# Tuning a minibinder for a Kineococcus CsgD family regulator

The target is a DNA-binding CsgD family transcriptional regulator from Kineococcus, or possibly one domain of it.

Target sequence: MSSPDLGLHALAARVRSEGLVRAQVGDTRLVCLTEDAFERLTGRSSGDHVRENPSPAVHLTPREVQALRLVAGGLTAAETAAVLGVAVNTVSQHLVGARRKYGVSSTRAAVERARRDGAL

Starting binder: GRIYIFFIPKDGKSDPMFAVLDKDGNLEFFSPDYEYSLDGNILTIYRPDKDETYIIDFSKLKHLDN

Computed backbone of the complex, before any changes:
């Protein structure tokens, strides 16, 4: 039962072909646009802030978020491990993953980026 | 390119939502997953990965039904 994922792929293909697709799902209207059509319709130029190949959103795993939140709150890696019920090395791996995703070299920098990004 | 999907409730009781699909049709961004505020028809979303704020005026999209 994975029809929703297939529906999104088919919707995307239809929007690319038509430029704009309107639908009604229950009490909700859907307006689906290509980026070019959206810019023309709204008159916005804010798309100029986005490069041709925009950076992907940073997506922390649930465990990366948990580890980063606890360390941001002042817990050591060992205390974080105790709270989460995992080994300290597991916490360290989560913090490495978060640092890698933000492109920073310290956990403090990752916390600062995550707070600014609203991920905490 | 990207595809923008705007979810516009008829009765105004639910918040409008916004999603972005990448060139392959995979969900790249979904506004309920982020910090947002709603003032009338204006949805403001802080996008943490770019240190940017999206401001989307859904009133212009509602008029597409006319």
């Amino acid at each position: 039962m994975s029809s929703p994922d297939l529906g999104l792929h088919a919707l995307a293909a239809r929007v690319r072909s038509e430029g704009l697709v309107r639908a009604q799902v229950g009490d909700t209207r859907l307006v689906c646009l290509t980026e070019d059509a959206f810019e023309r319709l709204t008159g916005r130029s804010s798309g100029d802030h986005v490069r041709e190949n925009p950076s992907p959103a940073v997506h922390l795993t649930p465990r990366e978020v948990q580890a980063l939140r606890l360390v941001a709150g002042g817990l050591t890696a060992a205390e974080t491990a105790a709270v989460l019920g995992v080994a300290v090395n597991t916490v360290s791996q989560h913090l490495v993953g978060a640092r890698r995703k933000y492109g920073v070299s310290s956990t403090r920098a990752a916390v600062e980026r995550a707070r600014r990004d609203g991920a905490l | 390119g990207r595809i923008y999907i705007f979810f516009i409730p008829k009765d105004g009781k639910s918040d409008p939502m916004f999603a972005v699909l990448d060139k392959d049709g995979n969900l790249e961004f979904f506004s309920p997953d982020y910090e947002y505020s709603l003032d009338g028809n204006i949805l403001t979303i802080y996008r943490p990965d770019k240190d940017e704020t999206y401001i989307i005026d859904f009133s212009k999209l509602k008029h597409l039904d006319n």

All structures and outcomes here are computed predictions, and none has been checked by experiment.

## 1. E35K

Problem: The binder's Glu35 lies in its fourth strand, with no steady target contact. Would the E35K mutant outcompete the starting design, our running best?

Solution: Plausibly not; they look evenly matched. The binder settles differently, but lysine finds no lasting partner either, which may be why reversing the charge matters so little.

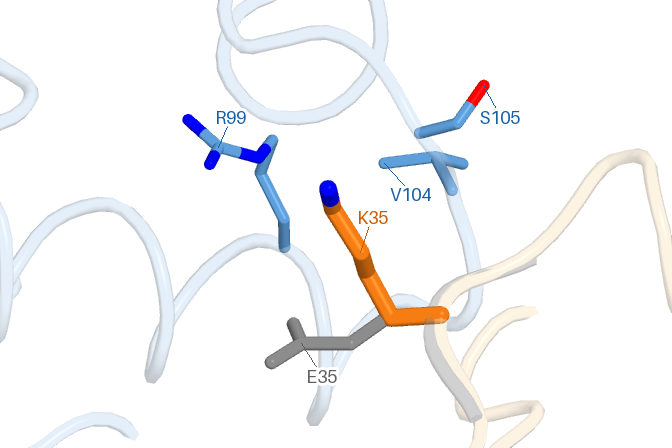
E35K near target Arg99, Val104 and Ser105, with the old side chain gray, the new one orange and target residues blue. Only one of the repeated predictions is pictured each time, with dashes for its possible hydrogen bonds; the discussion ignores those that don't recur across predictions.

## 2. H63Y

Problem: The binder's His63 sits in its tail loop, without a stable hold on the target. Is H63Y a good idea or a bad idea for binding?

Solution: Neither, really. Predicted binding holds steady. The pose shifts, bringing binder Lys10 near the similarly charged target Arg29, but the tyrosine stays unengaged.

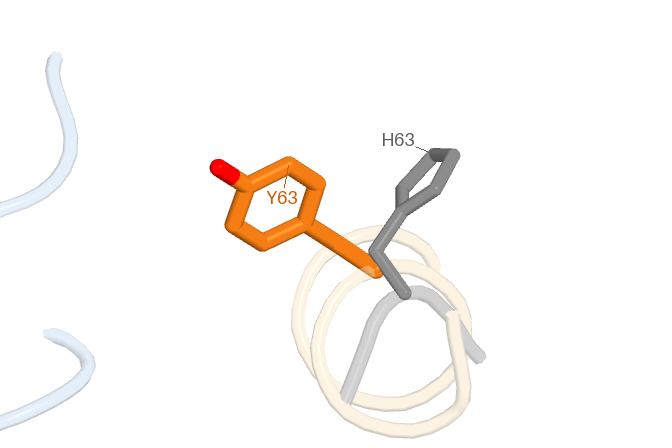
H63Y, with no target residue close enough to draw.

## 3. K23E

Problem: Lys23, in a binder loop, hydrogen-bonds through its backbone to target Arg16. What happens to binding when the binder carries K23E?

Solution: Binding probably stays level. Glutamate keeps the bond despite a shift in pose, but forms no salt bridge with the arginine. A backbone contact presumably cares little about side-chain charge.

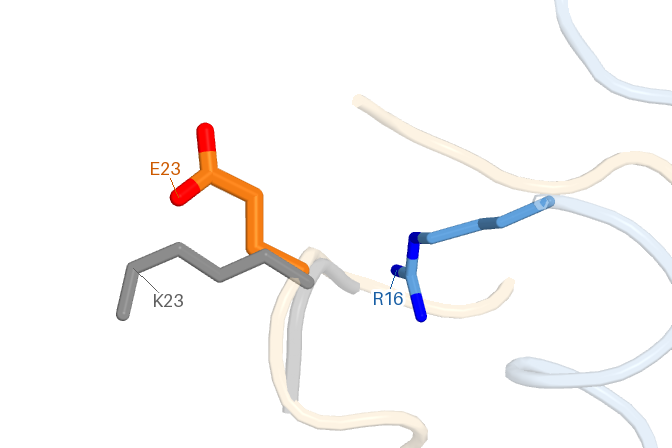
K23E beside target Arg16.

## 4. I55L

Problem: Ile55, in the binder's sixth strand, makes no consistent target contact. Is the I55L mutant a gain or a loss for binding?

Solution: Seemingly neither; the prediction is a wash. Leucine is similarly hydrophobic and equally uninvolved. The pose moves and binder Lys10 stops resting against target Gln24 and Asp27, at no apparent cost.

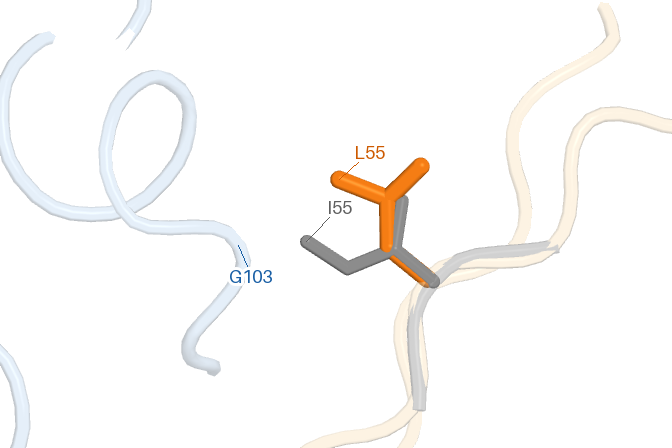
I55L near target Gly103.

## 5. N41D

Problem: The binder's Asn41 is a loop residue with no regular partner on the target. Would the N41D mutant outcompete the running best?

Solution: Yes, plausibly it would, and it becomes the running best. Aspartate has no steady contact either, so nothing local explains the gain. The binder repositions, with its Tyr4 gaining a hydrogen bond to target Glu35 and its Lys10 leaving target Gln24. The benefit may be indirect.

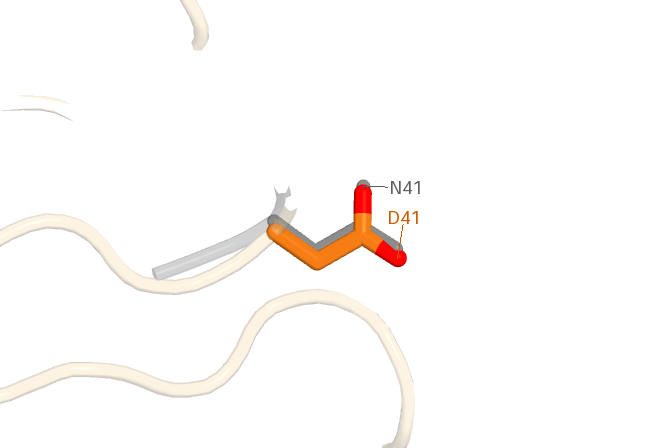
N41D, with no target residue within drawing range.

## 6. K60H

Problem: The binder's Lys60, in the tail loop, has no lasting contact with the target. Is K60H a good idea or a bad idea?

Solution: Neither; modelled binding holds steady. Histidine also stays free while the pose changes. Binder Phe7 and Met17 reach target Leu70, but the bond from binder Tyr4 to target Glu35 disappears. Such gains and losses may cancel.

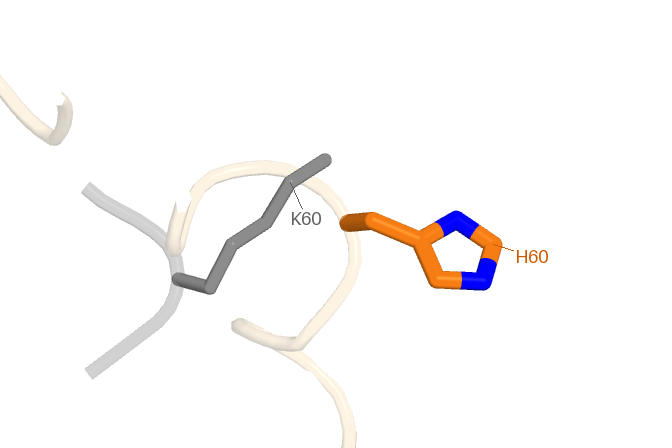
K60H, with no target residue near enough to show.

## 7. H63Y

Problem: The binder's His63 still lacks a steady partner, but the running best now includes Asp41. What happens to binding when this binder carries H63Y?

Solution: Binding probably improves, making N41D/H63Y the running best. In a new pose, Tyr63 lies against target Arg14 and Val21 and hydrogen-bonds to the backbone of target Asp5. Binder Phe6 also reaches target Ala82 and Val83.

Tyrosine offers a broad ring for packing and a hydroxyl for bonding, which likely helps anchor the tail. The same change made no difference in mutant 2, so its value seems to depend on a pose that supplies partners.

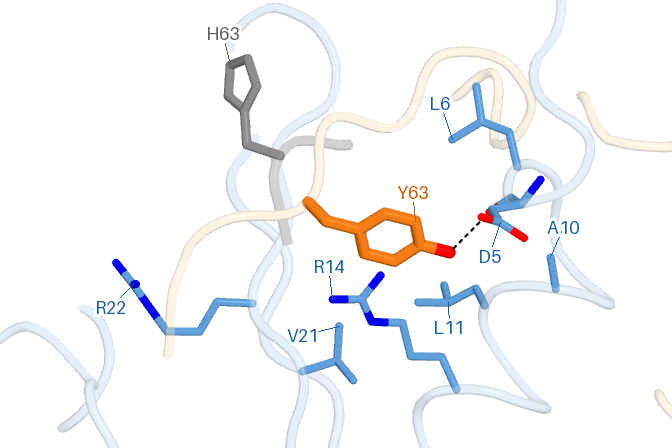
H63Y among target residues including Asp5, Arg14 and Val21.

## 8. P16Y

Problem: Pro16, in a binder loop, rests against target Ala82. Is the P16Y mutant a gain or a loss?

Solution: Seemingly a wash in the model. Tyrosine spreads over target Ala81, Ala82, Gly85 and Val86 and hydrogen-bonds to the Val86 backbone. However, binder Tyr4 loses its bond to target Glu35, and replacing proline may loosen the loop, possibly offsetting the wider footprint.

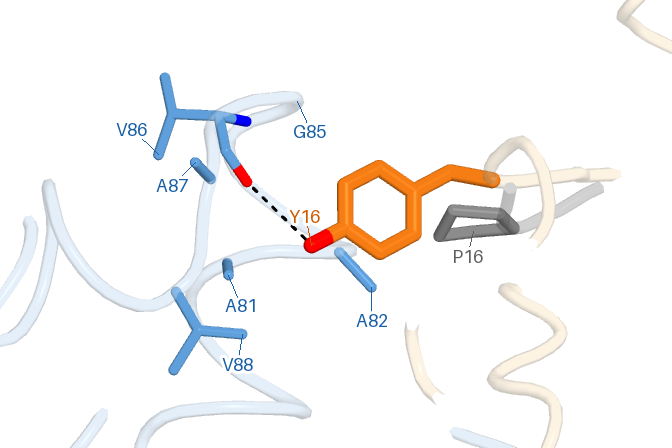
P16Y near target Ala81, Ala82, Gly85 and Val86.

## 9. I56K

Problem: Ile56, in the binder's sixth strand, packs against target Val25 and Thr28. Would the I56K mutant outcompete the running best?

Solution: Yes, plausibly it would, and I56K is carried forward with N41D/H63Y. Lysine gives up Val25 but still lies against Thr28 and now hydrogen-bonds to it. A long carbon chain with a polar tip probably suits threonine, which is itself partly greasy and partly polar. Binder Arg2 and Leu61 also gain contact with target Glu35 and Gly7, respectively.

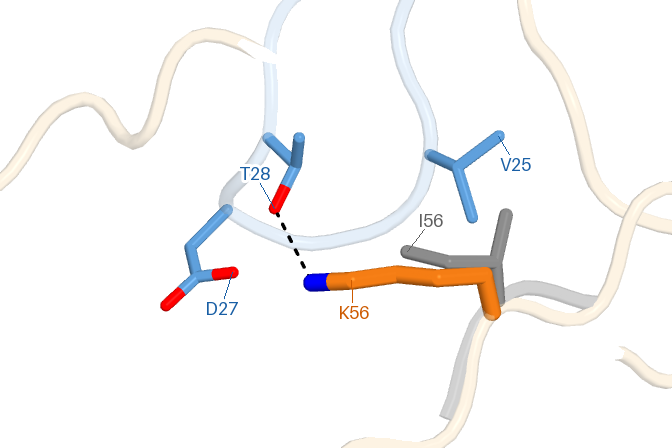
I56K beside target Val25, Asp27 and Thr28.

## 10. Y4H

Problem: Tyr4, in the binder's first strand, pairs backbones with target Leu33, packs against target Glu35 and Phe38, and hydrogen-bonds to that glutamate. Is Y4H a good idea or a bad idea?

Solution: A bad idea; predicted binding drops. Histidine keeps the pairing and packing but loses the bond to Glu35, probably because it is shorter. Mutants 6 and 8 lost that bond without penalty, so the smaller, more polar ring may also cover Phe38 less well.

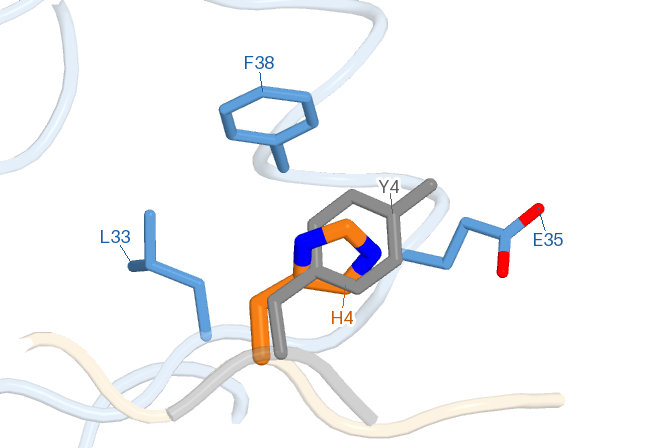
Y4H beside target Leu33, Glu35 and Phe38.

## 11. K10L

Problem: The binder's Lys10, in a loop, touches target Asp27 and shares a backbone hydrogen bond with it. What happens to binding with K10L?

Solution: It probably stays level. Leucine preserves both interactions and also rests on target Arg29. Lysine's charge therefore seems dispensable, even beside an aspartate.

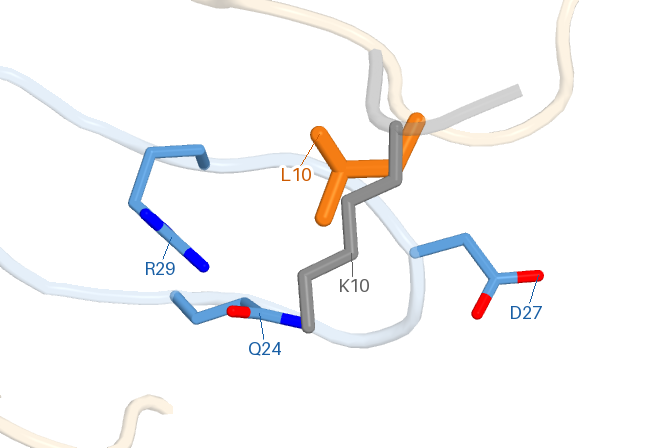
K10L near target Gln24, Asp27 and Arg29.

## 12. L61V

Problem: Leu61, in the binder's tail, nestles against target Leu6, Gly7 and Leu11. Is the L61V mutant a gain or a loss?

Solution: Seemingly neither, as predicted binding is similar. Valine keeps Leu6 and trades the others for target Val25, while binder Ile5 and Ile8 pick up target Leu30. This hydrophobic surface appears able to accommodate a smaller side chain.

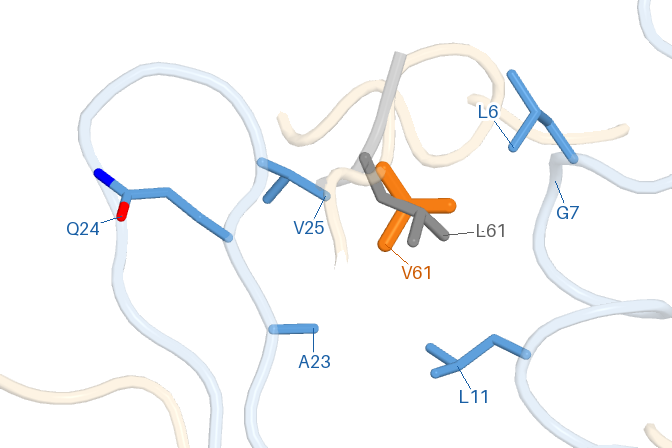
L61V among target residues including Leu6, Gly7, Leu11 and Val25.

## 13. D41N

Problem: In the current pose, binder Asp41 touches target Gly7 and hydrogen-bonds to the backbone of target Leu8. Would D41N, restoring the original residue, outcompete the running best?

Solution: Plausibly not; they look evenly matched, so Asp41 stays. Asparagine loses Gly7 but keeps the bond to Leu8, which evidently needs no charge. Aspartate's earlier advantage may have been tied to the earlier pose.

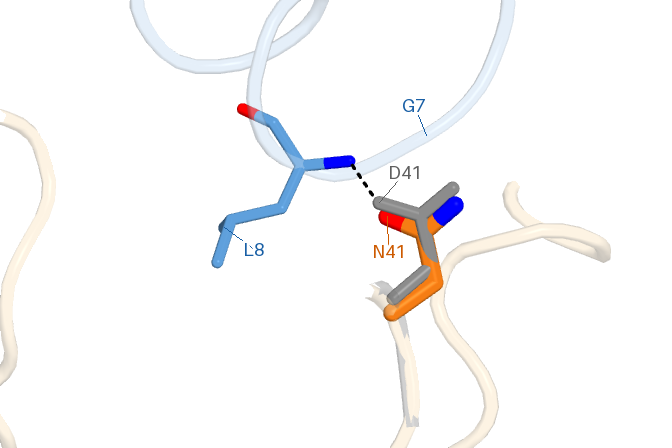
D41N beside target Gly7 and Leu8.

## 14. I3D

Problem: Ile3, in the binder's first strand, packs against Ala12, Val15 and Arg16 on a target helix. Is I3D a good idea or a bad idea?

Solution: A bad idea; predicted binding drops sharply. Aspartate touches target Val15 and Thr34 but loses Ala12 and Arg16, and binder Leu21 lets go of target Leu8. The likely cost is stripping water from a charged group in a largely hydrophobic site, with no salt bridge to Arg16 in return.

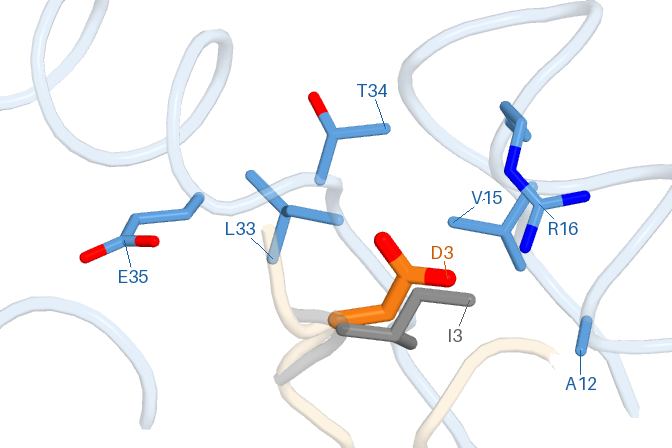
I3D among target residues including Ala12, Val15, Arg16 and Thr34.

## 15. F30P

Problem: Phe30, in the binder's third strand, has no steady target contact. What happens to binding with F30P?

Solution: It probably stays level. Proline makes no lasting contact either, and binder Arg2 stops packing against target Glu35. Proline often disrupts strands, so the tie is no assurance about the binder's stability.

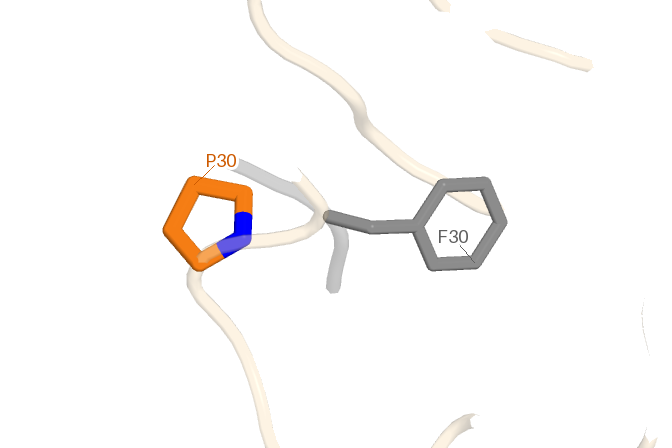
F30P, with no target residue close enough to appear.

## 16. I8L

Problem: Ile8, in the binder's first strand, pairs backbones with target Arg29 and packs against it and target Val31 and Ala82. Is the I8L mutant a gain or a loss?

Solution: Seemingly a wash in predicted binding. Leucine keeps the pairing and exchanges Val31 for target Ala78 and Glu79. Having the same size and hydrophobic character, it probably fills the space about as well.

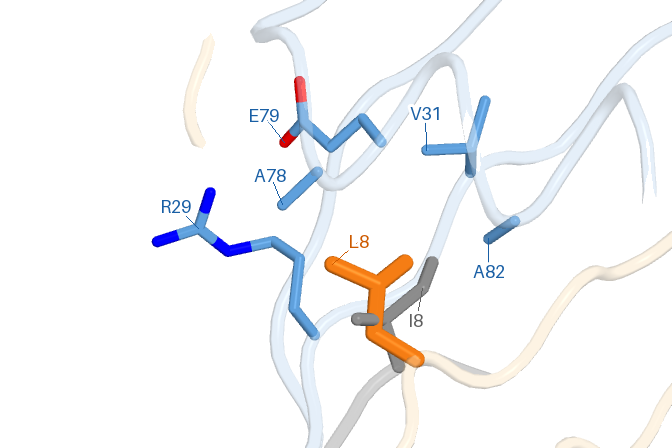
I8L near target Arg29, Val31, Ala78, Glu79 and Ala82.

## 17. I8Y

Problem: The running best retains Ile8, set against target Arg29, Val31 and Ala82. Would the I8Y mutant outcompete it?

Solution: No, plausibly it would lose. Tyrosine keeps the backbone pairing and, like leucine, trades Val31 for target Ala78 and Glu79, also reaching target Leu30. But binder Phe6 loses target Leu33, and binder Phe58 loses target Leu30. Since leucine is tolerated, the likely trouble is a bulky ring disturbing the surrounding packing.

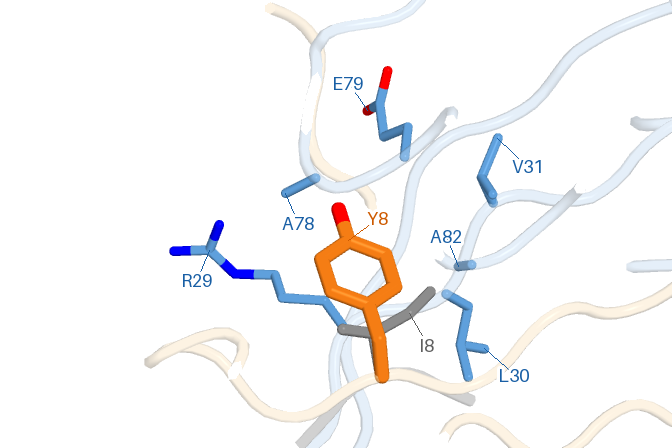
I8Y among target Arg29, Leu30, Val31, Ala78, Glu79 and Ala82.

## What this target wants

The overall best carries N41D/I56K/H63Y. It is predicted to bind far better than the starting design, with a confidently modelled interface.

Final binder: GRIYIFFIPKDGKSDPMFAVLDKDGNLEFFSPDYEYSLDGDILTIYRPDKDETYIKDFSKLKYLDN

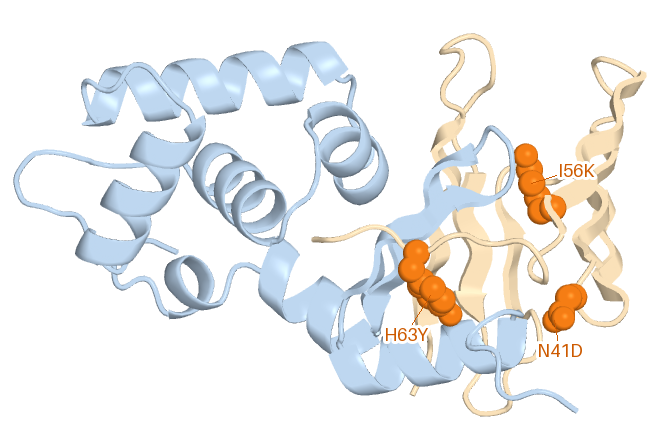
The final complex, with the target pale blue, the binder pale orange and the changed side chains as orange spheres.

The predictions favor a strand-to-strand core, in which the backbones of binder Arg2, Tyr4, Phe6 and Ile8 pair with target Glu35, Leu33, Val31 and Arg29. Along it, they prefer a hydrophobic residue at binder position 3, tyrosine over histidine at 4, and isoleucine or leucine at 8. Binder Ile5, Phe6 and Phe7 add hydrophobic packing, though no alternatives were tried.

The binder's far end provides another grip. Position 56 favors lysine bonding to target Thr28, and 63 favors tyrosine when the pose places it against target Arg14 and Val21. Between them, binder Phe58 and either leucine or valine at 61 cover a hydrophobic patch. At binder position 41, aspartate or asparagine can bond to the backbone of target Leu8.

Above all, the predictions argue against aspartate at binder position 3, and also against a shorter ring at 4 or a bulky one at 8. They offer little reward for changing charge where the hydrogen bonds run through the binder's backbone, as at 10 and 23.